Mutating a minibinder against an ArsR family transcriptional regulator

The target is a transcriptional regulator of the ArsR family: MHVTTTPPAQPDPPRPAHPAEGDPQQVLQAASDLLRALASPVRVGIVRALADGGKYVHELVAALGVSQPLVSQHLRVLRTSRIVTARRQARETQYTLTDDHVAHIVLDAIRHAQE

The starting minibinder is: PFYDDFYADIYYDDRDQLREFLPIWRARRGLPPPPDPDALDADFERVMEEDPPAFFDAYFAAYEDQ

Structure prediction before any mutation:
């Protein structure tokens, strides 16, 4: 009587769900996506205007001196990239930065450009 | 669902600009201007049922680099 059995391989524990800590290439990709989303003078200006607190779209228009459709188009990019968060207040939308670190990145870039 | 939320937000934020753009967009499609220039809600509901991306892409392009 000849019996050949192999016990099943134990599965490895699942990978962490948080990609930034377990995969250096994903961290670099996320940083690259952030910089790509900031690669516009209008979007740099929006982030700068939000650095000291949330603003309504009309306040961003006034601060940047460009048309409202242009501001709204760039807010779509920043919102999709999760750089800003939108909150509707009645019939207006207030935007805030999701993370203060993005403000520091933009302000440092502006300071460097003024050197 | 994400761009649906964005379209709802921009409808309210950009409402004055959308009222000005709606006749332009309708003219580009061979349609008469809206009978009431302040009746954005009714025409906007029709836009949202037909092709919201086409409408808003045209809207942004009309003001691009103005």
């Amino acid at each position: 009587m000849h019996v050949t059995t192999t016990p099943p391989a134990q599965p490895d524990p699942p990978r962490p769900a948080h990609p930034a800590e377990g995969d250096p290439q994903q961290v670099l990709q996320a940083a690259s996506d952030l910089l790509r989303a900031l690669a516009s003078p209008v979007r740099v200006g929006i982030v700068r205007a939000l650095a000291d607190g949330g603003k309504y779209v009309h306040e961003l228009v006034a601060a940047l001196g460009v048309s409202q459709p242009l501001v709204s188009q760039h807010l779509r990019v920043l919102r999709t990239s999760r750089i800003v968060t939108a909150r509707r207040q009645a019939r207006e939308t207030q935007y805030t930065l999701t993370d203060d670190h993005v403000a520091h990145i933009v302000l440092d870039a502006i300071r460097h450009a003024q050197e | 669902p994400f761009y649906d939320d964005f379209y709802a937000d921009i409808y309210y934020d950009d409402r004055d600009q959308l009222r000005e753009f709606l006749p332009i967009w309708r003219a580009r499609r061979g349609l008469p201007p809206p009978p009431d220039p302040d009746a954005l809600d009714a025409d906007f509901e029709r836009v949202m049922e037909e092709d919201p991306p086409a409408f808003f892409d045209a809207y942004f392009a009309a003001y691009e680099d103005q």

All structures here are computed, so every effect on binding is a prediction rather than a measurement.

With p.Phe2Tyr + p.Ala8Glu, predicted binding is improved. Ala8, in the binder's first helix, meets target Arg88 only through a backbone hydrogen bond, whereas Glu8 forms a salt bridge with it. Binder position 2 lies in a loop with no lasting target contact, so the charge pairing is the likelier explanation. This variant becomes the running best.

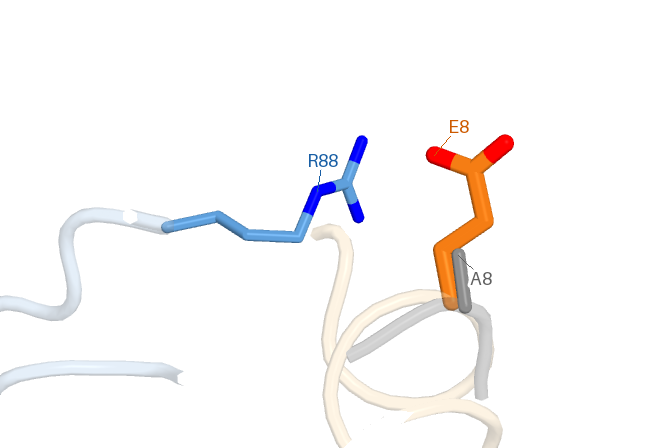
p.Ala8Glu beside target Arg88, with the old side chain in gray, the new one in orange and the target in blue. In every panel, a dashed line is a polar contact in that particular model; only those that persist from model to model count as bonds in the text.

The variant p.Asp9Glu + p.Phe56Tyr + p.Tyr63Met + p.Asp65Tyr is predicted to bind far worse, and the model cannot place it reliably. In the running best, Asp9 pairs with target Arg79 and Arg88, and Tyr63, in the third helix, rests against target Pro69. Disturbing either could be costly, but the mutations cannot be separated.

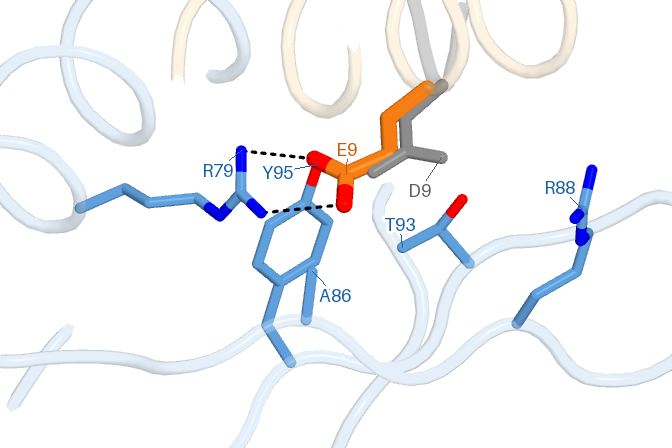
p.Asp9Glu with target Arg79, Ala86, Arg88, Thr93 and Tyr95.

For p.Phe6Glu + p.Asp9Gln, the predicted effect is positive. Like Phe6, Glu6 lies against target Arg76, and it adds a backbone hydrogen bond to target Arg79. Gln9 trades the aspartate's salt bridges for hydrogen bonds to Arg88 and Thr93 on the target's strands. Binder Tyr12 gains a hydrogen bond to the backbone of target Ala90, while Glu8 loses its salt bridge. Moving the negative charge along the helix may suit these arginines better, and both mutations are kept.

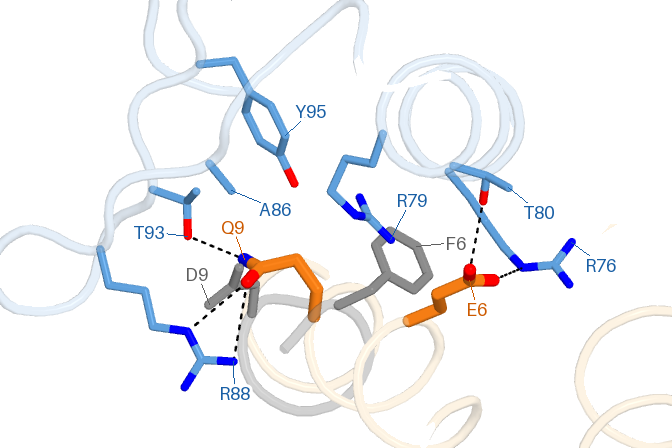
p.Asp9Gln and p.Phe6Glu with target Arg76, Arg79, Arg88, Thr93 and their neighbors.

Introducing p.Asp16Gly + p.Leu40Ile makes the design much less likely to bind, by the model, which finds no convincing complex. Neither original residue holds the target. Glycine and, less so, isoleucine favor helices less than the residues they replace, so the binder's first or second helix may suffer.

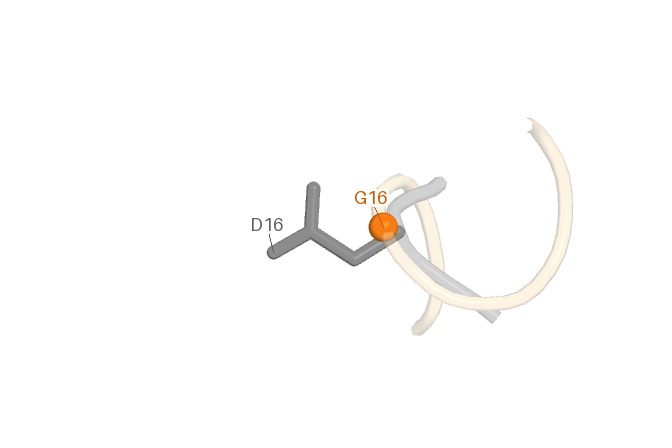
p.Asp16Gly, with no target residue near enough to draw.

The pair p.Glu6Gln + p.Tyr12Glu scores below the running best. Gln6 keeps the glutamate's contacts, but Glu12 gives up both the ring's contact with target Arg88 and the hydrogen bond to target Ala90. Binder Gln9 also loses its bond to Arg88, suggesting that the tyrosine helps hold that arginine in position.

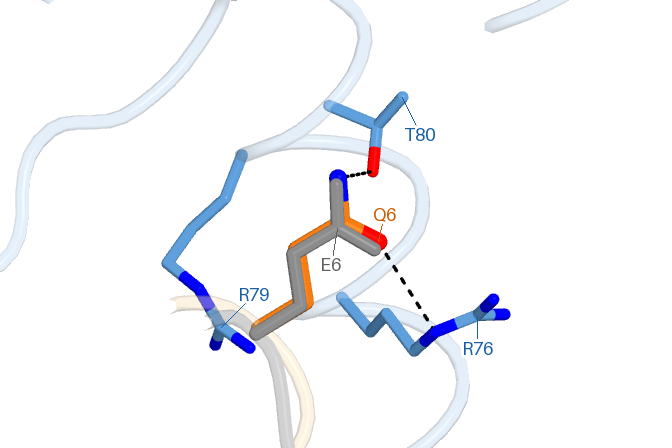
p.Glu6Gln with target Arg76, Arg79 and Thr80.

Predicted binding is sharply reduced by p.Glu8Phe + p.Asp14Asn + p.Arg15Lys + p.Tyr63Ala, and the placement becomes uncertain. The binder's Asp14 normally hydrogen-bonds to target Gln68 and Ser72, and asparagine removes its charge. Alanine at 63 also takes away a ring that covers target Pro69. Either change could contribute.

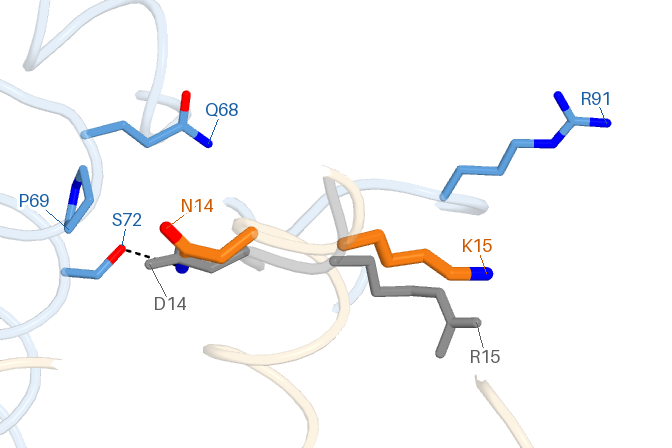
p.Asp14Asn and p.Arg15Lys with target Gln68, Pro69, Ser72 and Arg91.

With p.Phe60Tyr + p.Gln66Met, the predicted effect is strongly negative. Tyr60 sits against target Gln73 just as phenylalanine does, and the binder's terminal residue loses only a glancing contact with target Ser67. Binder Tyr7 leaves target Arg76, while Glu8 regains its salt bridge to target Arg88. These small shifts do not explain so large a drop.

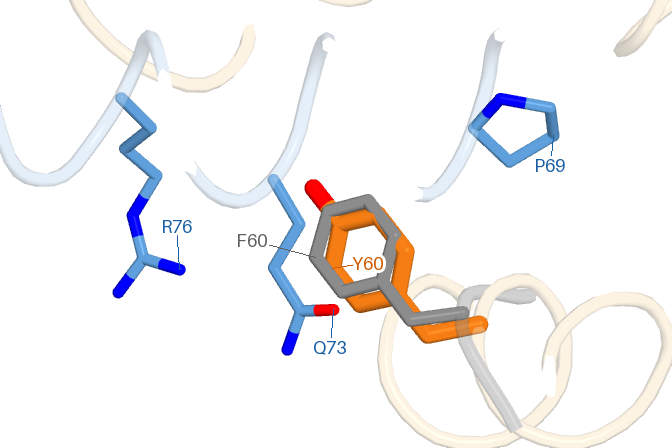
p.Phe60Tyr with target Pro69, Gln73 and Arg76.

The combination p.Glu20Asp + p.Glu49Arg + p.Phe56Ile + p.Asp57Glu is predicted to bind better. Of these positions, only 57, in the third helix, engages the target: aspartate makes no stable contact, but the longer glutamate forms a salt bridge with Arg76. Binder Phe60 also settles against target Ser72 and Arg76, though some first-helix contacts are lost. Extra reach is a plausible cause, and all four mutations join the running best.

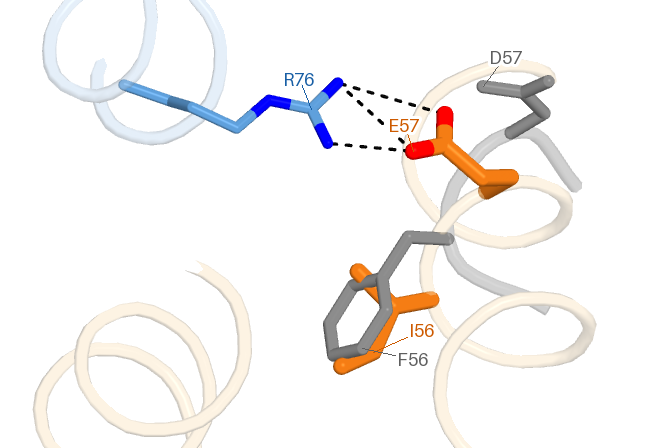
p.Asp57Glu and p.Phe56Ile with target Arg76.

After p.Asp5Glu + p.Pro34Leu, predicted binding is essentially unchanged. Neither the first-helix acid nor the loop residue engages the target, before or after. The running best stays as it is.

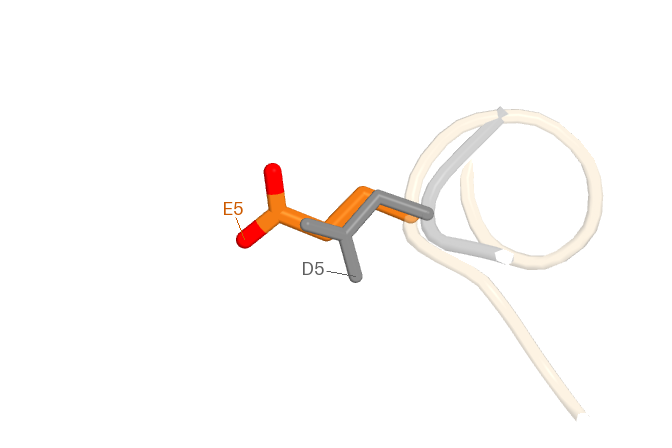
p.Asp5Glu, with no target residue within drawing distance.

The variant p.Glu6Gln + p.Asp14Phe + p.Glu57Pro + p.Glu64Gln scores far below the running best and has no dependable position on the target. It removes the acids that now pair with target Arg79 and Arg76, from binder positions 6 and 57 respectively. Phe14 cannot reproduce the aspartate's hydrogen bonds, and proline may distort the third helix.

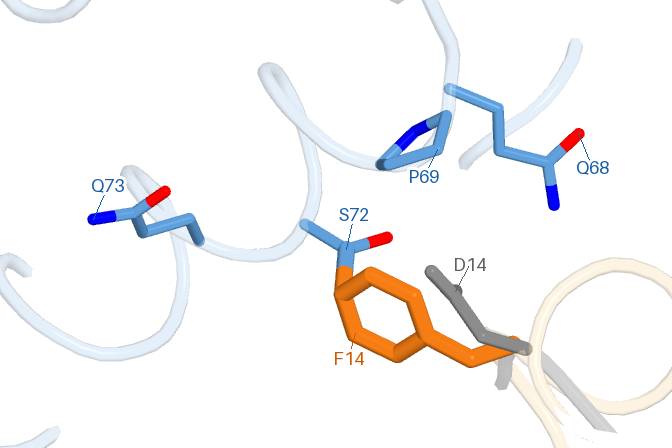
p.Asp14Phe with target Gln68, Pro69, Ser72 and Gln73.

For p.Ile24Gln + p.Asp51Gln, predicted binding is greatly reduced, with no trustworthy complex. Neither binder Ile24, in the first helix, nor Asp51, in a loop, has a regular partner on the target. The contacts offer no explanation, although the binder's own fold could be affected.

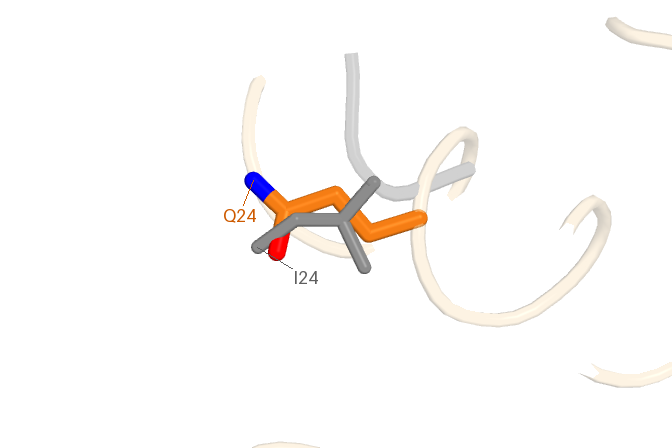
p.Ile24Gln, with no target residue close enough to show.

A design carrying p.Asp16Gly + p.Arg28Gln is far less likely to bind, by the model, and its placement is unresolved. Both positions belong to the first helix and do not grip the target. Glycine at 16 again accompanies a large loss, consistent with a loosened helix.

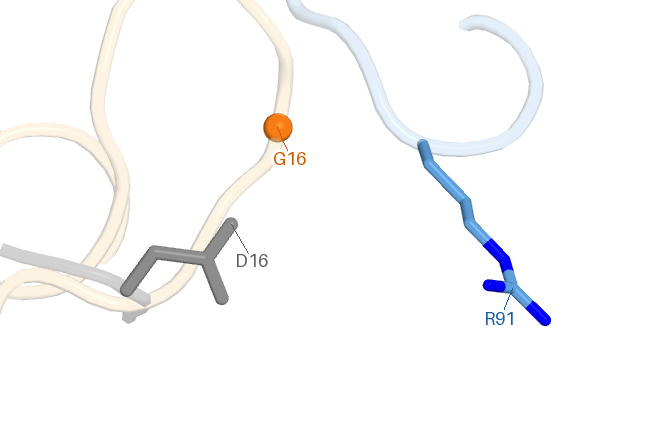
p.Asp16Gly near target Arg91, with the variant overlaid on the earlier design's pose.

The predicted effect of p.Ile10Glu + p.Tyr59Phe + p.Glu64Asp + p.Asp65Arg is strongly negative, leaving no credible binding arrangement. Binder Ile10 normally leans against target Arg76, and Tyr59 against target Pro69. An acid near arginine sounds attractive, but position 10 may need nonpolar bulk; the accompanying mutations leave that open.

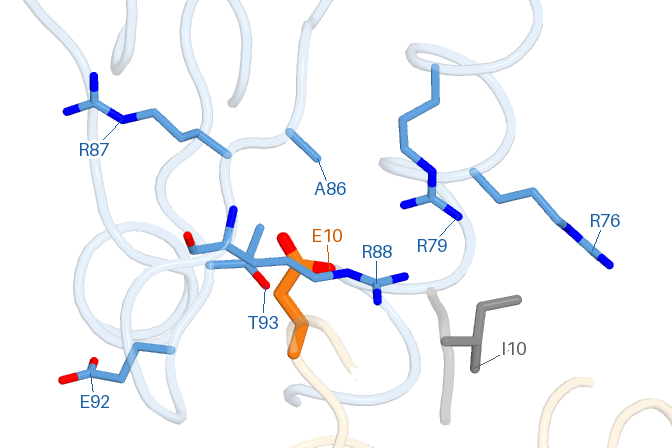
p.Ile10Glu overlaid on the earlier design's pose, with target Arg76, Arg79, Arg88, Thr93 and their neighbors.

With p.Tyr7Phe + p.Tyr12Arg, the design is predicted to bind worse. Binder position 7 only grazes target Arg76 with either ring. Arg12 loses the tyrosine's contacts and puts positive charge beside target Arg88, which again loses its bond to binder Gln9. Since both charges fare poorly at 12, the tyrosine itself probably matters.

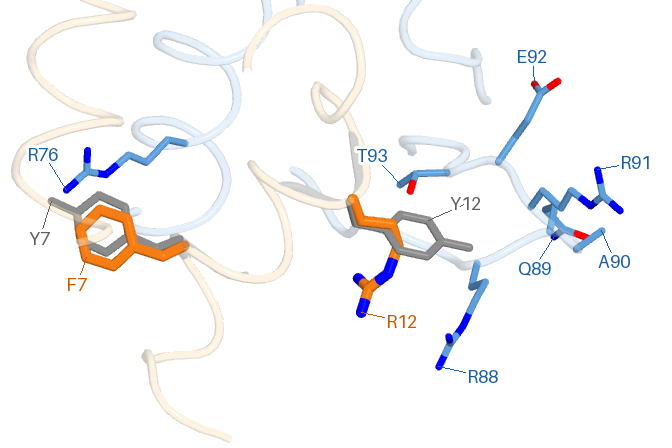
p.Tyr12Arg and p.Tyr7Phe with target Arg76 and the stretch from Arg88 to Thr93.

The pair p.Pro34Leu + p.Pro52Lys scores below the running best. Neither position contacts the target, yet binder Glu6 loses its salt bridge to target Arg79. Leu34 was tolerated earlier, so suspicion falls on an indirect effect of replacing Pro52, near the start of the third helix.

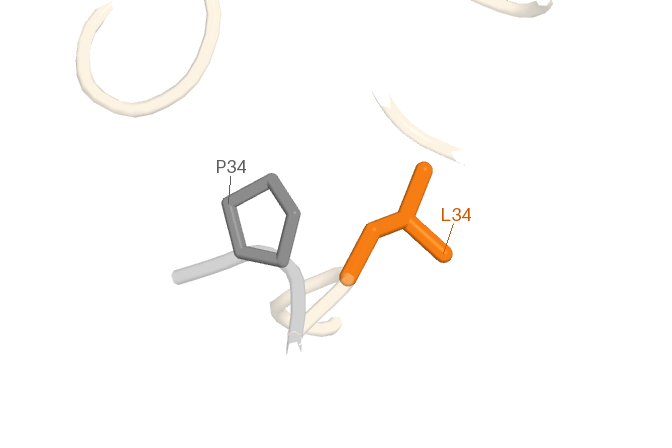
p.Pro34Leu, with no target residue in drawing range.

Predicted binding is much reduced with p.Asp16Gly + p.Glu64Ala, and the model settles on no clear complex. Binder Glu64, in the terminal loop, only brushes target Leu70. Gly16 has now fared badly with different partners, strengthening the inference that the first helix tolerates it poorly, though it is never tested alone.

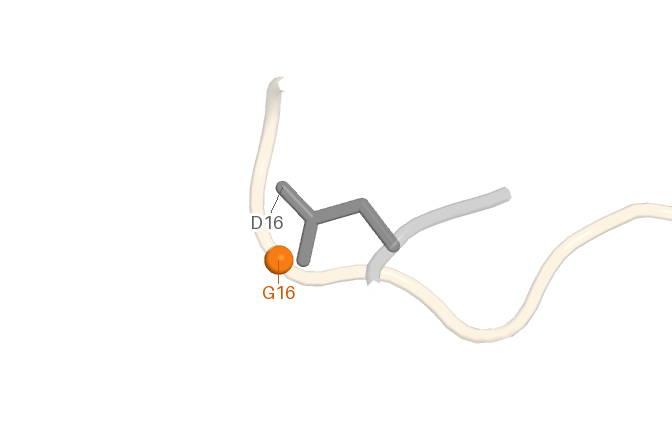
p.Asp16Gly overlaid on the earlier design's pose, with no target residue near enough to draw.

The variant p.Tyr7Phe + p.Ile10Gln + p.Glu57Asp + p.Tyr59Arg is predicted to bind far worse and cannot be placed with confidence. It makes binder position 10 polar and shortens the acid at 57, both facing target Arg76, and removes the ring at 59 from target Pro69. Any of these could weaken the fit.

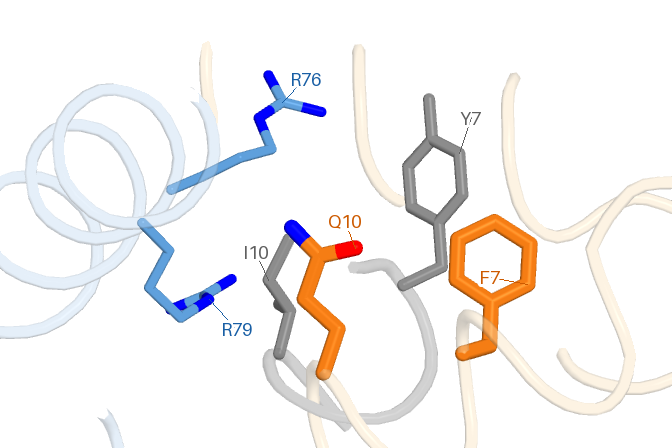
p.Ile10Gln and p.Tyr7Phe overlaid on the earlier design's pose, with target Arg76 and Arg79.

For p.Gln9Asp + p.Asp14Asn, the predicted effect is strongly negative. Asp9 restores salt bridges to target Arg79 and Arg88, but binder Glu6 switches its pairing from Arg79 to Arg76, Ile10 leaves Arg76, and Tyr12 loses its bond to target Ala90. Asn14 keeps target Ser72 but releases Gln68. Added salt bridges apparently cannot offset the disruption around them.

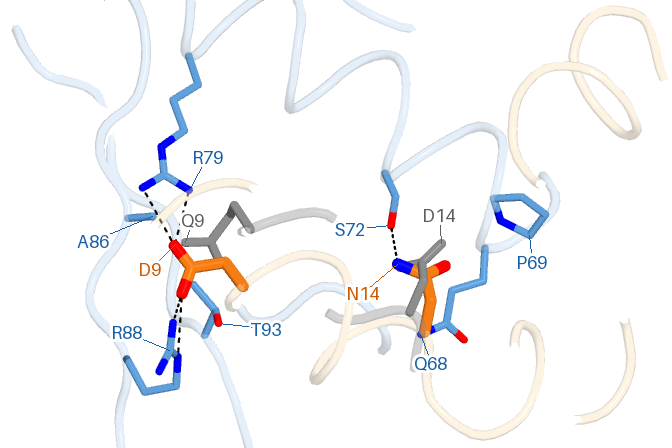
p.Gln9Asp and p.Asp14Asn with target Gln68, Ser72, Arg79, Arg88, Thr93 and their neighbors.

The best design overall carries p.Phe2Tyr + p.Phe6Glu + p.Ala8Glu + p.Asp9Gln + p.Glu20Asp + p.Glu49Arg + p.Phe56Ile + p.Asp57Glu. It is predicted to bind far better than the start, with a confidently modeled interface.

Its sequence is: PYYDDEYEQIYYDDRDQLRDFLPIWRARRGLPPPPDPDALDADFERVMREDPPAFIEAYFAAYEDQ

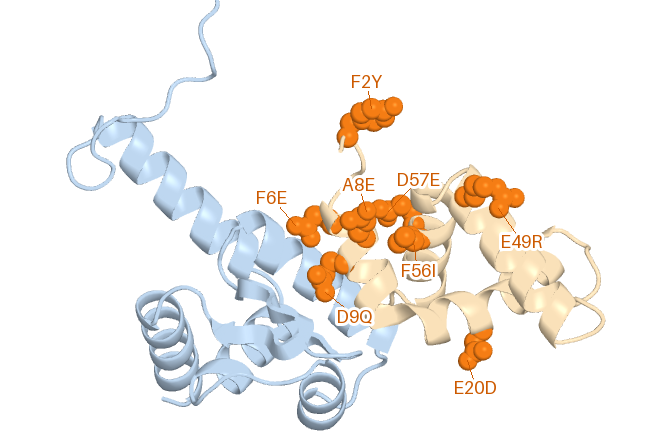
The final complex, with the target in pale blue, the binder in pale orange and side chains that differ from the start as orange spheres.

The predictions favor a binder that meets the target's helical arginines with well-placed acids: Glu6 for Arg79 and Glu57 for Arg76, with nonpolar Ile10 alongside. Against the target's strands they favor neutral Gln9, hydrogen-bonding to Arg88 and Thr93, and aromatic Tyr12, covering Arg88 and bonding to the backbone of Ala90 in the adjoining loop. Binder Asp13, never varied, bonds to target Gln68, Thr93 and Tyr95, while Asp14 holds Gln68 and Ser72, and Gln17 also engages Gln68. The third helix supplies the rings of Tyr59, Phe60 and Tyr63 around target Pro69, with Phe60 extending to Ser72, Gln73 and Arg76.

Mutations always come in groups here, so individual preferences remain inferences. The predictions argue against a charge at binder position 12, a polar residue at 10, replacing Asp14, altering the third-helix rings that face Pro69, and glycine at 16. They also caution against treating positions away from the interface as free to change, or assuming that another salt bridge always helps.